The target, a RelE/ParE family toxin from a type II toxin-antitoxin system of Zunongwangia: MAFKILITTEAKVDIAEGVEWYEDKSAGLGEKFLQDLDLQLNYISRFPEHFQTRDTGFREIGLDKFPYVIVYVFKSNNVIILAVFNTYQDPTKKP

The starting antibody Fv: VH: EVQLLESGGGLVQPGGSLRLSCAASGLNFVGSENTWVRQAPGKGLEWVSGIDSSSGDTYYADSVKGRFTISRDNSKNTLYLQMNSLRAEDTAVYYCAKGYIALLGLAYWGQGTLVTVSS VL: DIQMTQSPSSLSASVGDRVTITCRSSQGIGSELAWYQQKPEKAPQSLIYATRYRFSGVPSRFSGSGSGTDFTLTISNLQPEDFATYYCQQDYDDPLTFGGGTKVEIK

A model of the two together, with the target as the first chain:
Amino acid sequence: MAFKILITTEAKVDIAEGVEWYEDKSAGLGEKFLQDLDLQLNYISRFPEHFQTRDTGFREIGLDKFPYVIVYVFKSNNVIILAVFNTYQDPTKKP
Amino acid sequence: EVQLLESGGGLVQPGGSLRLSCAASGLNFVGSENTWVRQAPGKGLEWVSGIDSSSGDTYYADSVKGRFTISRDNSKNTLYLQMNSLRAEDTAVYYCAKGYIALLGLAYWGQGTLVTVSS
Amino acid sequence: DIQMTQSPSSLSASVGDRVTITCRSSQGIGSELAWYQQKPEKAPQSLIYATRYRFSGVPSRFSGSGSGTDFTLTISNLQPEDFATYYCQQDYDDPLTFGGGTKVEIK
């Protein structure tokens, strides 16, 4: 049993930019980034409340092999992806 | 290496039934986007059915709604298409395809299985 | 349902040519558009996702552009292995509909 994933337009842009960044570094690396992302999305679709809410009121899950976090909320039985944020970026750009 | 393998196609009379299977191997994601796409001889690609891997919601083309049922067995990593009340216009090669949850296109395709509906 | 209209339905070209294929959606789909290549009697192969990003292993002579309702696949320096049928697909909303296809043939 898994809850529905809803991805905001902003998060979709984050994902596309991440894929492009890694594909520019090495052919096929964008695909590996996307595979890691999907692994984490699948996890929070099953266990959306496993990770505590942070001071922002949002939850986070980190990627396994890449320095990114998925910022999300669990609301009305939906997992809503707000951002996919590079942890080396300025933290003030996070939602 | 990711592979998708369809099976269950064949020759069937109008009004008959078939169940197609798509076994996946080499995938590390449970719940990736799961789709059946068909291609009638000499024609283009037609989306038939999909299942949202996270919610389990199912979707159907109008041409098959009420006759076809998509399902998935996560323990077997296998996608199914139950086809009932088959018609001549259902004759096609049926492909299984998978995308990412992030909806960035269909990344993986099977080789297809032929369904022929003929008297 | 979102309707996808490809043009042209077929074209003839020579090795080395630049060809352009267009895809138009019946409503805005942002950048959620994929392209696939299919050779006769073979399964489709994934080419472009999210309008412009190549799948792994796709040669750089393939490029995509567009947004909203109007999208383009461009093949520069056409090679013998590029003679195939090309399909667009919107990945914005179910059902994930395909364009009618564009057959690229040897002149």

The site lay mainly along the target's helices. H:Tyr100, H:Ile101 and H:Tyr108 of CDR-H3 met the stretch from Glu31 to Asn42, while light-chain loops reached Lys12, Ala16 and Glu20. H: and L: mark the antibody's heavy and light chains, each numbered sequentially, and unprefixed residues are the target's. Every structure and effect on binding here was computed, not measured.

## Mutant 1

H:L104M with L:Y49F was predicted to be about equivalent to the starting design. H:Met104 reached Lys12, and L:Phe49 settled against Ala16 and Val19, where tyrosine had only grazed Val19. The extra packing brought no clear benefit, so the start remained the current lead.

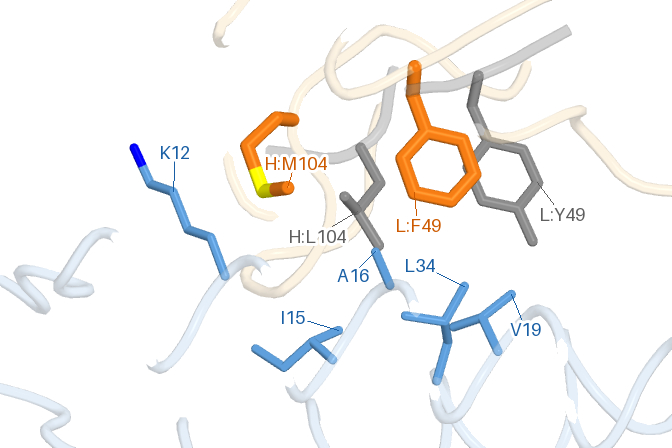
L:Y49F and H:L104M near Lys12, Ala16 and Val19, with old side chains gray, new ones orange and target residues blue. These views use one predicted model apiece and draw its polar contacts as dashes; some don't hold up in repeat predictions, and the text doesn't count them.

## Mutant 2

The model suggested that H:S54R with L:R52N lowered affinity. H:Arg54 packed against Ala2 and Ile5, which serine had merely brushed. But L:Asn52 gave up the salt bridge to Glu20, and L:Tyr53 lost Glu20 too, plausibly outweighing that gain.

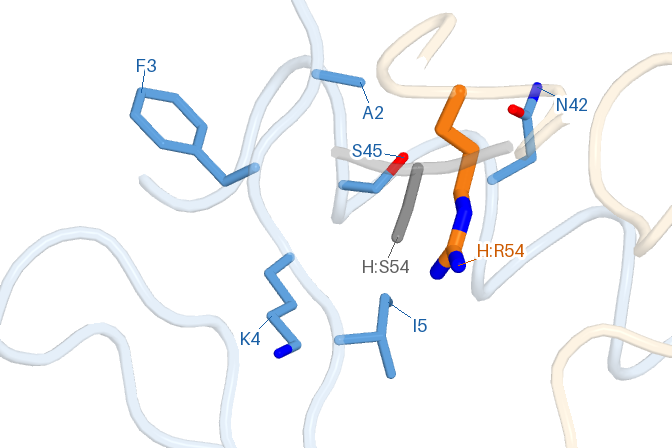
H:S54R beside Ala2 and Ile5.

## Mutant 3

After H:S55L, H:L104F and H:Y108D, predicted affinity was lower. The pose shifted, with H:Leu55 trading Lys4 for Arg46 and H:Phe104 reaching Lys12. H:Tyr108 had hydrogen-bonded to Glu31 and Gln35, whereas aspartate put a negative charge beside Glu31, a likely source of repulsion.

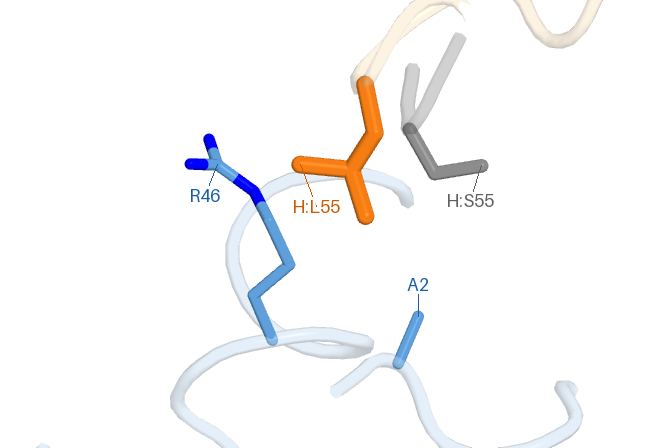
H:S55L with Ala2 and Arg46, the old binder overlaid on the new pose.

## Mutant 4

All told, the H:D52P, L:Y53F variant was expected to bind more weakly. Proline lost a faint contact with Lys4. Without its hydroxyl, the L:53 ring moved from Ala16 and Glu20 to Val19, Glu20 and Glu23. These contacts do not clearly explain the drop.

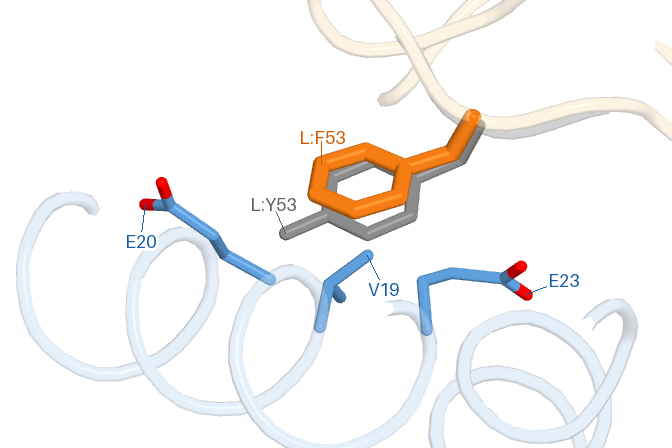
L:Y53F with Val19, Glu20 and Glu23, the old binder overlaid on the new pose.

## Mutant 5

H:F29T, H:Y59H and L:S56Y together came out level with the current lead in the model. L:Tyr56 turned serine's glancing contacts into packing against Glu23, Glu31 and Leu34, plus a hydrogen bond to Glu31. Perhaps offsetting this, L:Tyr53 lost Glu20 and both heavy-chain positions lost marginal contacts.

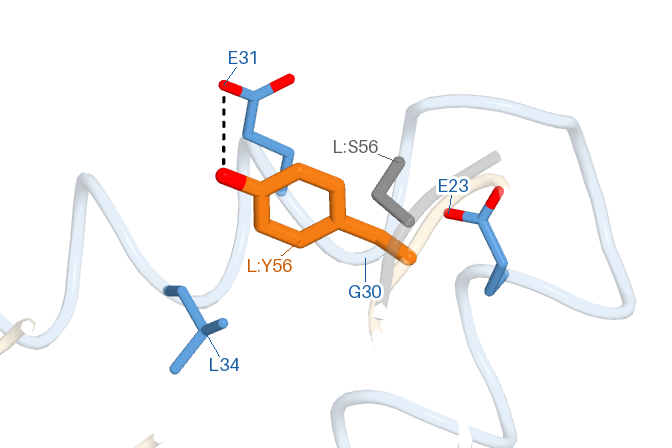
L:S56Y with Glu23, Glu31 and Leu34, the old binder overlaid on the new pose.

## Mutant 6

Modelling suggested that H:D57N with L:Y53D left affinity lower than before. H:Asn57 lost only a tenuous contact with Lys4. L:Asp53 replaced a ring lying against Ala16 and Glu20 with a short acid that scarcely reached Ala16, probably a poor match for this glutamate-rich helix.

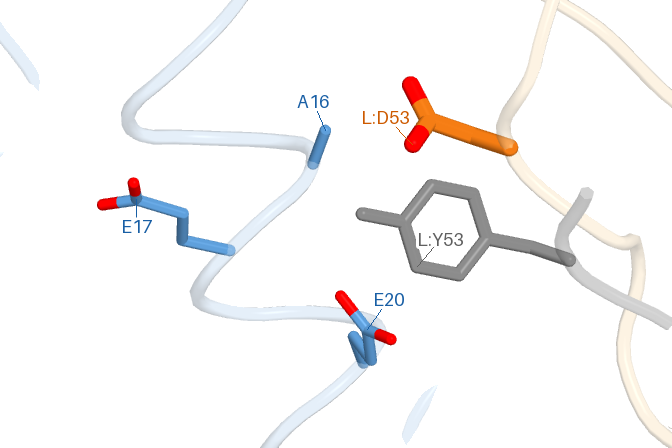
L:Y53D near Ala16, Glu17 and Glu20.

## Mutant 7

After H:S55V and H:Y108R, computed affinity was about the same. H:Val55 contacted Phe3 instead of Lys4. H:Arg108 exchanged tyrosine's hydrogen bonds for a salt bridge with Glu31, which H:Tyr100 now also leaned on. Set beside mutant 3, this suggested that H:108 tolerates positive charge better than negative.

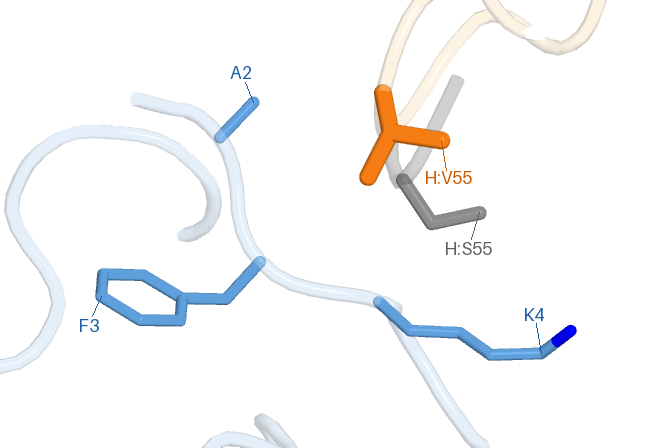
H:S55V beside Phe3 and Lys4.

## Mutant 8

The H:S55H, H:D57E, H:A102K variant was predicted to bind more weakly. H:His55 and H:Glu57 only skimmed the target around Lys4. Alanine at H:102 had nestled against Ile15, but lysine just brushed the like-charged Lys12. The pose shifted, and H:Ile101 lost Ile5 and its packing and backbone hydrogen bond with Asp38. Lysine may not have fitted alanine's niche.

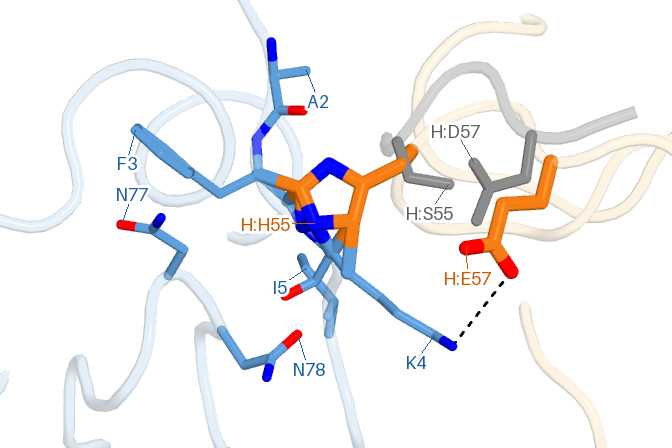
H:S55H and H:D57E near Lys4 and Ile5.

## Mutant 9

Against the current lead, H:G31S with H:S55V and H:A102L was computed to be weaker. H:Ser31 and H:Val55 made only light contacts, while H:Leu102 kept Ile15 and added Lys12. The pose shifted, giving H:Tyr100 and L:Tyr49 new contacts but pulling H:Ile101 off Ile5 and Asn42 and breaking H:Tyr108's bond to Glu31. Again, bulk at H:102 may have displaced the loop.

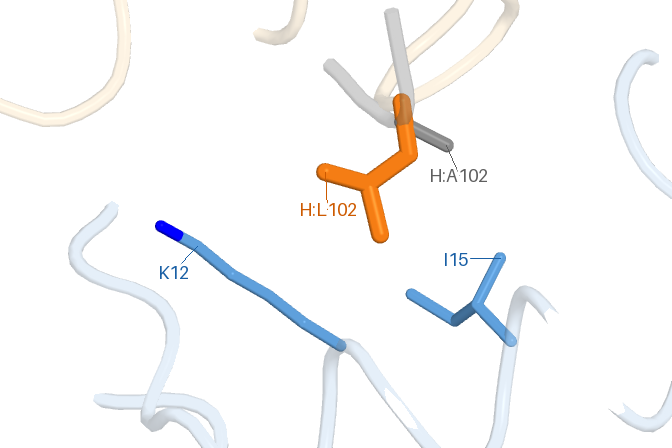
H:A102L with Lys12 and Ile15, the old binder overlaid on the new pose.

## Mutant 10

The model suggested that H:S54I with L:E32L left affinity far lower. It could not place the antibody reliably, so the new contacts are unknown. H:Ser54 had only grazed the target, whereas L:Glu32 had formed a salt bridge with Lys12 that leucine cannot make.

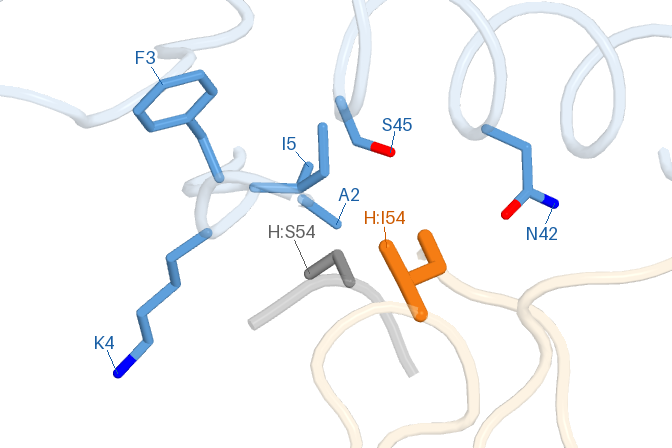
H:S54I near Ala2, Ile5 and Ser45.

## Mutant 11

After H:D52N and H:L103I, predicted affinity was higher, and this became the current lead. H:Asn52 dropped a faint contact with Lys4. H:Ile103 packed against Leu34, where leucine had made no lasting contact. Its branching near the backbone may suit this hydrophobic patch, though neither mutation was tested alone.

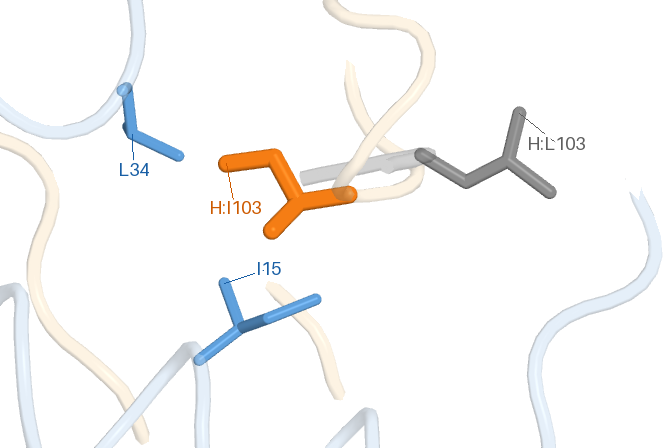
H:L103I near Ile15 and Leu34.

## Mutant 12

Overall, the H:S53T, H:S54H, L:Y49F variant was expected to bind more weakly than the new lead. H:53 stayed clear of the target, H:His54 gained packing against Ala2 and Ser45, and L:Phe49 firmed up contacts with Ala16 and Val19. The contacts leave the decline unexplained.

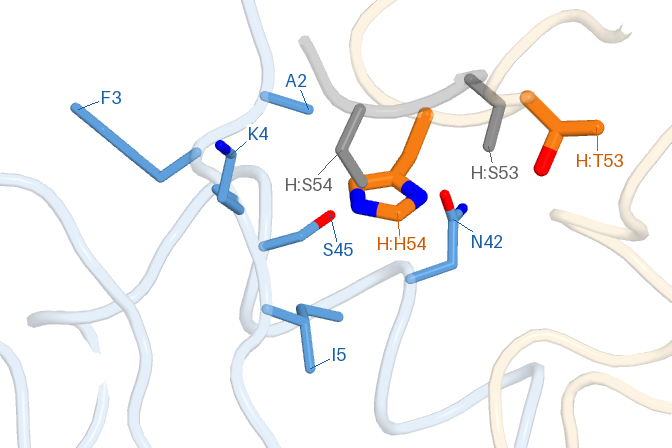
H:S54H and H:S53T near Ala2 and Ser45.

## Mutant 13

H:S54I, H:S55T and L:E32D together were predicted to be stronger than the current lead, and all were kept. H:Ile54 packed against Ala2 and Ser45, and H:Thr55 newly brushed Ala2. The shorter L:Asp32 lost the Lys12 salt bridge but stayed nearby. In hindsight, mutant 10 probably suffered from leucine at L:32, or from that pairing, rather than from H:Ile54 itself or the missing bridge.

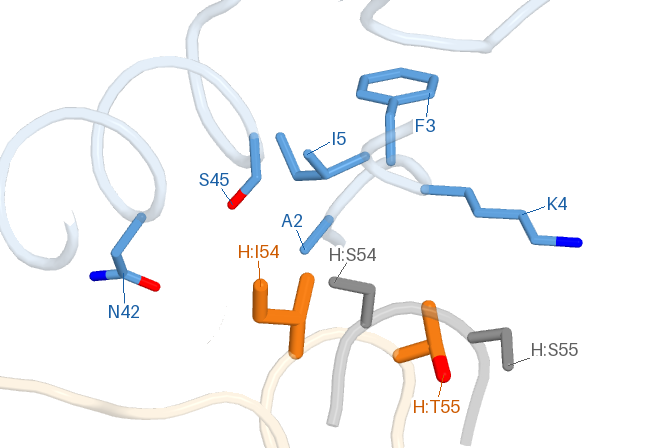
H:S54I and H:S55T near Ala2 and Ser45.

## Mutant 14

Modelling suggested that H:I54F with H:Y100E left affinity far lower, and it produced no trustworthy complex. H:Ile54 had rested on Ala2 and Ser45, and H:Tyr100 on Leu34, Gln35 and Asp38. Glutamate at H:100 would probably face repulsion from Glu31 and Asp38, though the bulkier H:Phe54 may have contributed.

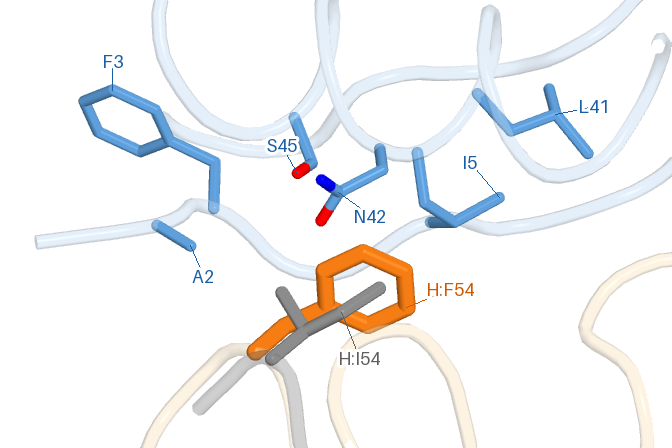
H:I54F near Ala2 and Ser45.

## Mutant 15

After H:V30T and H:A102N, computed affinity was much lower. H:Thr30 lost valine's contact with Asn42. H:Ala102 had fitted against Ile15 and Leu37 with its backbone bonded to Asp38, but asparagine only grazed Ile7. The pose shifted, and although H:Ile103 and H:Leu104 found new packing, other contacts with Ala2, Asn42 and Glu23 broke. All three larger residues tried at H:102 had now accompanied a shift, suggesting a tight space.

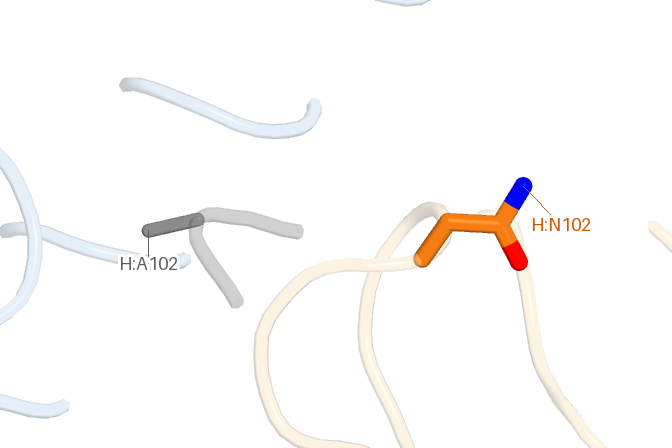
H:A102N with the old binder overlaid on the new pose and no target residue near enough to draw.

## Mutant 16

All told, the H:N28S, H:Y100L variant was predicted to bind far more weakly. H:Ser28 lost slight contacts with Gln35 and Leu39. H:Leu100 kept Leu34 and Asp38 but not Gln35. L:Ser56 gained Glu31, while H:Ala102 lost Ile15 and its backbone bond to Asp38. A ring at H:100 may help seat the loop.

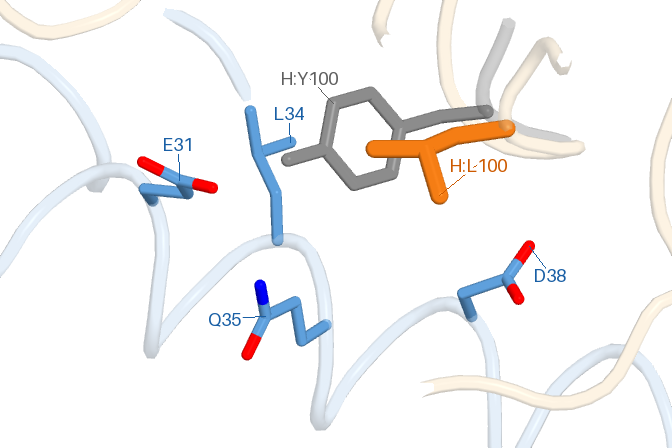
H:Y100L with Leu34, Gln35 and Asp38.

## Mutant 17

H:V30E with H:Y100H was computed to be stronger than the current lead and replaced it. H:Glu30 swapped packing on Asn42 for a salt bridge with Arg46. H:His100 also gave up Gln35, but kept Leu34 and Asp38 and hydrogen-bonded to Glu31 and Asp38. A compact ring with hydrogen-bonding nitrogens seems well suited to these acids, though either mutation could account for the gain.

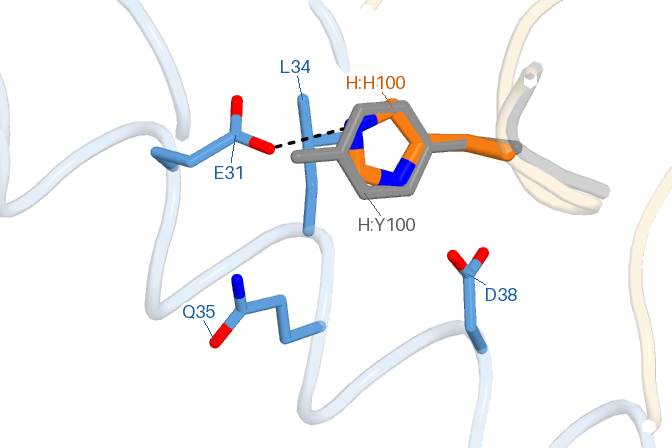
H:Y100H with Glu31, Leu34 and Asp38.

## Mutant 18

The model suggested that L:G30K with L:S31I left affinity about where it was. Previously out of contact, L:30 now brushed Thr9 and L:31 packed against it. L:Tyr49 gained Ala16, and L:Arg52 and L:Tyr53 engaged Glu17, while H:Tyr108 lost its packing on Glu31. Neither mutation was kept.

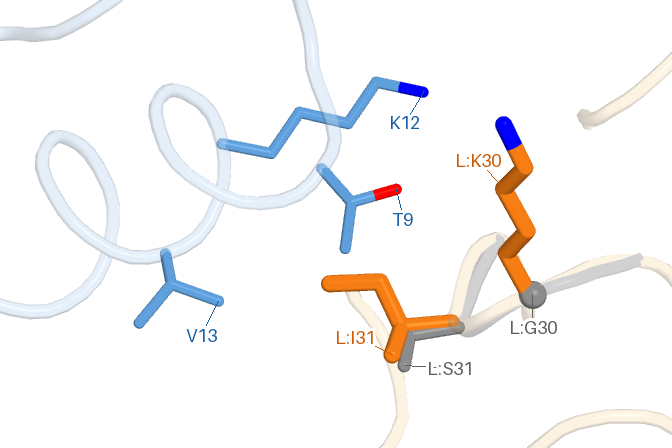
L:S31I and L:G30K with Thr9, Lys12 and Val13, the old binder overlaid on the new pose.

## What the target wants

The best design was mutant 17, combining H:V30E, H:D52N, H:S54I, H:S55T, H:Y100H, H:L103I and L:E32D. It was predicted to bind far better than the start, with a confidently modelled interface.

Its sequence: VH: EVQLLESGGGLVQPGGSLRLSCAASGLNFEGSENTWVRQAPGKGLEWVSGINSITGDTYYADSVKGRFTISRDNSKNTLYLQMNSLRAEDTAVYYCAKGHIAILGLAYWGQGTLVTVSS VL: DIQMTQSPSSLSASVGDRVTITCRSSQGIGSDLAWYQQKPEKAPQSLIYATRYRFSGVPSRFSGSGSGTDFTLTISNLQPEDFATYYCQQDYDDPLTFGGGTKVEIK

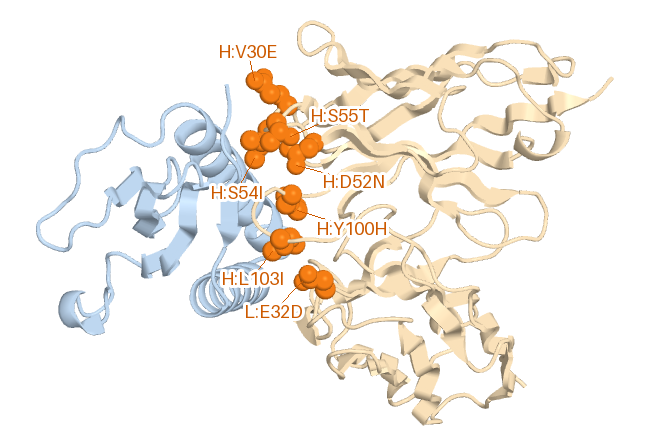
The whole final complex, with the target pale blue, the binder pale orange and side chains that differ from the start as orange spheres.

The predictions favor an interface carried by CDR-H3. That means a hydrogen-bonding ring at H:100 between Glu31 and Asp38, and a hydrogen-bond donor at H:108 for Glu31. It also means isoleucine at H:101 against Leu41 and Asn42, tiny alanine at H:102 against Ile15 and Leu37, and isoleucine at H:103 against Leu34. The backbones of H:101 and H:102 should stay bonded to Asp38.

Around that core, they favor an acid at H:30 for Arg46, isoleucine at H:54 against Ala2 and Ser45, tyrosine at L:53 on Ala16, and hydrogen bonds from L:Ser56 and the L:Gly57 backbone to Glu23.

Because mutations always came in groups, each warning is an inference. The predictions argue against acids at H:100, H:108 and L:53, leucine at H:100 or L:32, and anything larger than alanine at H:102.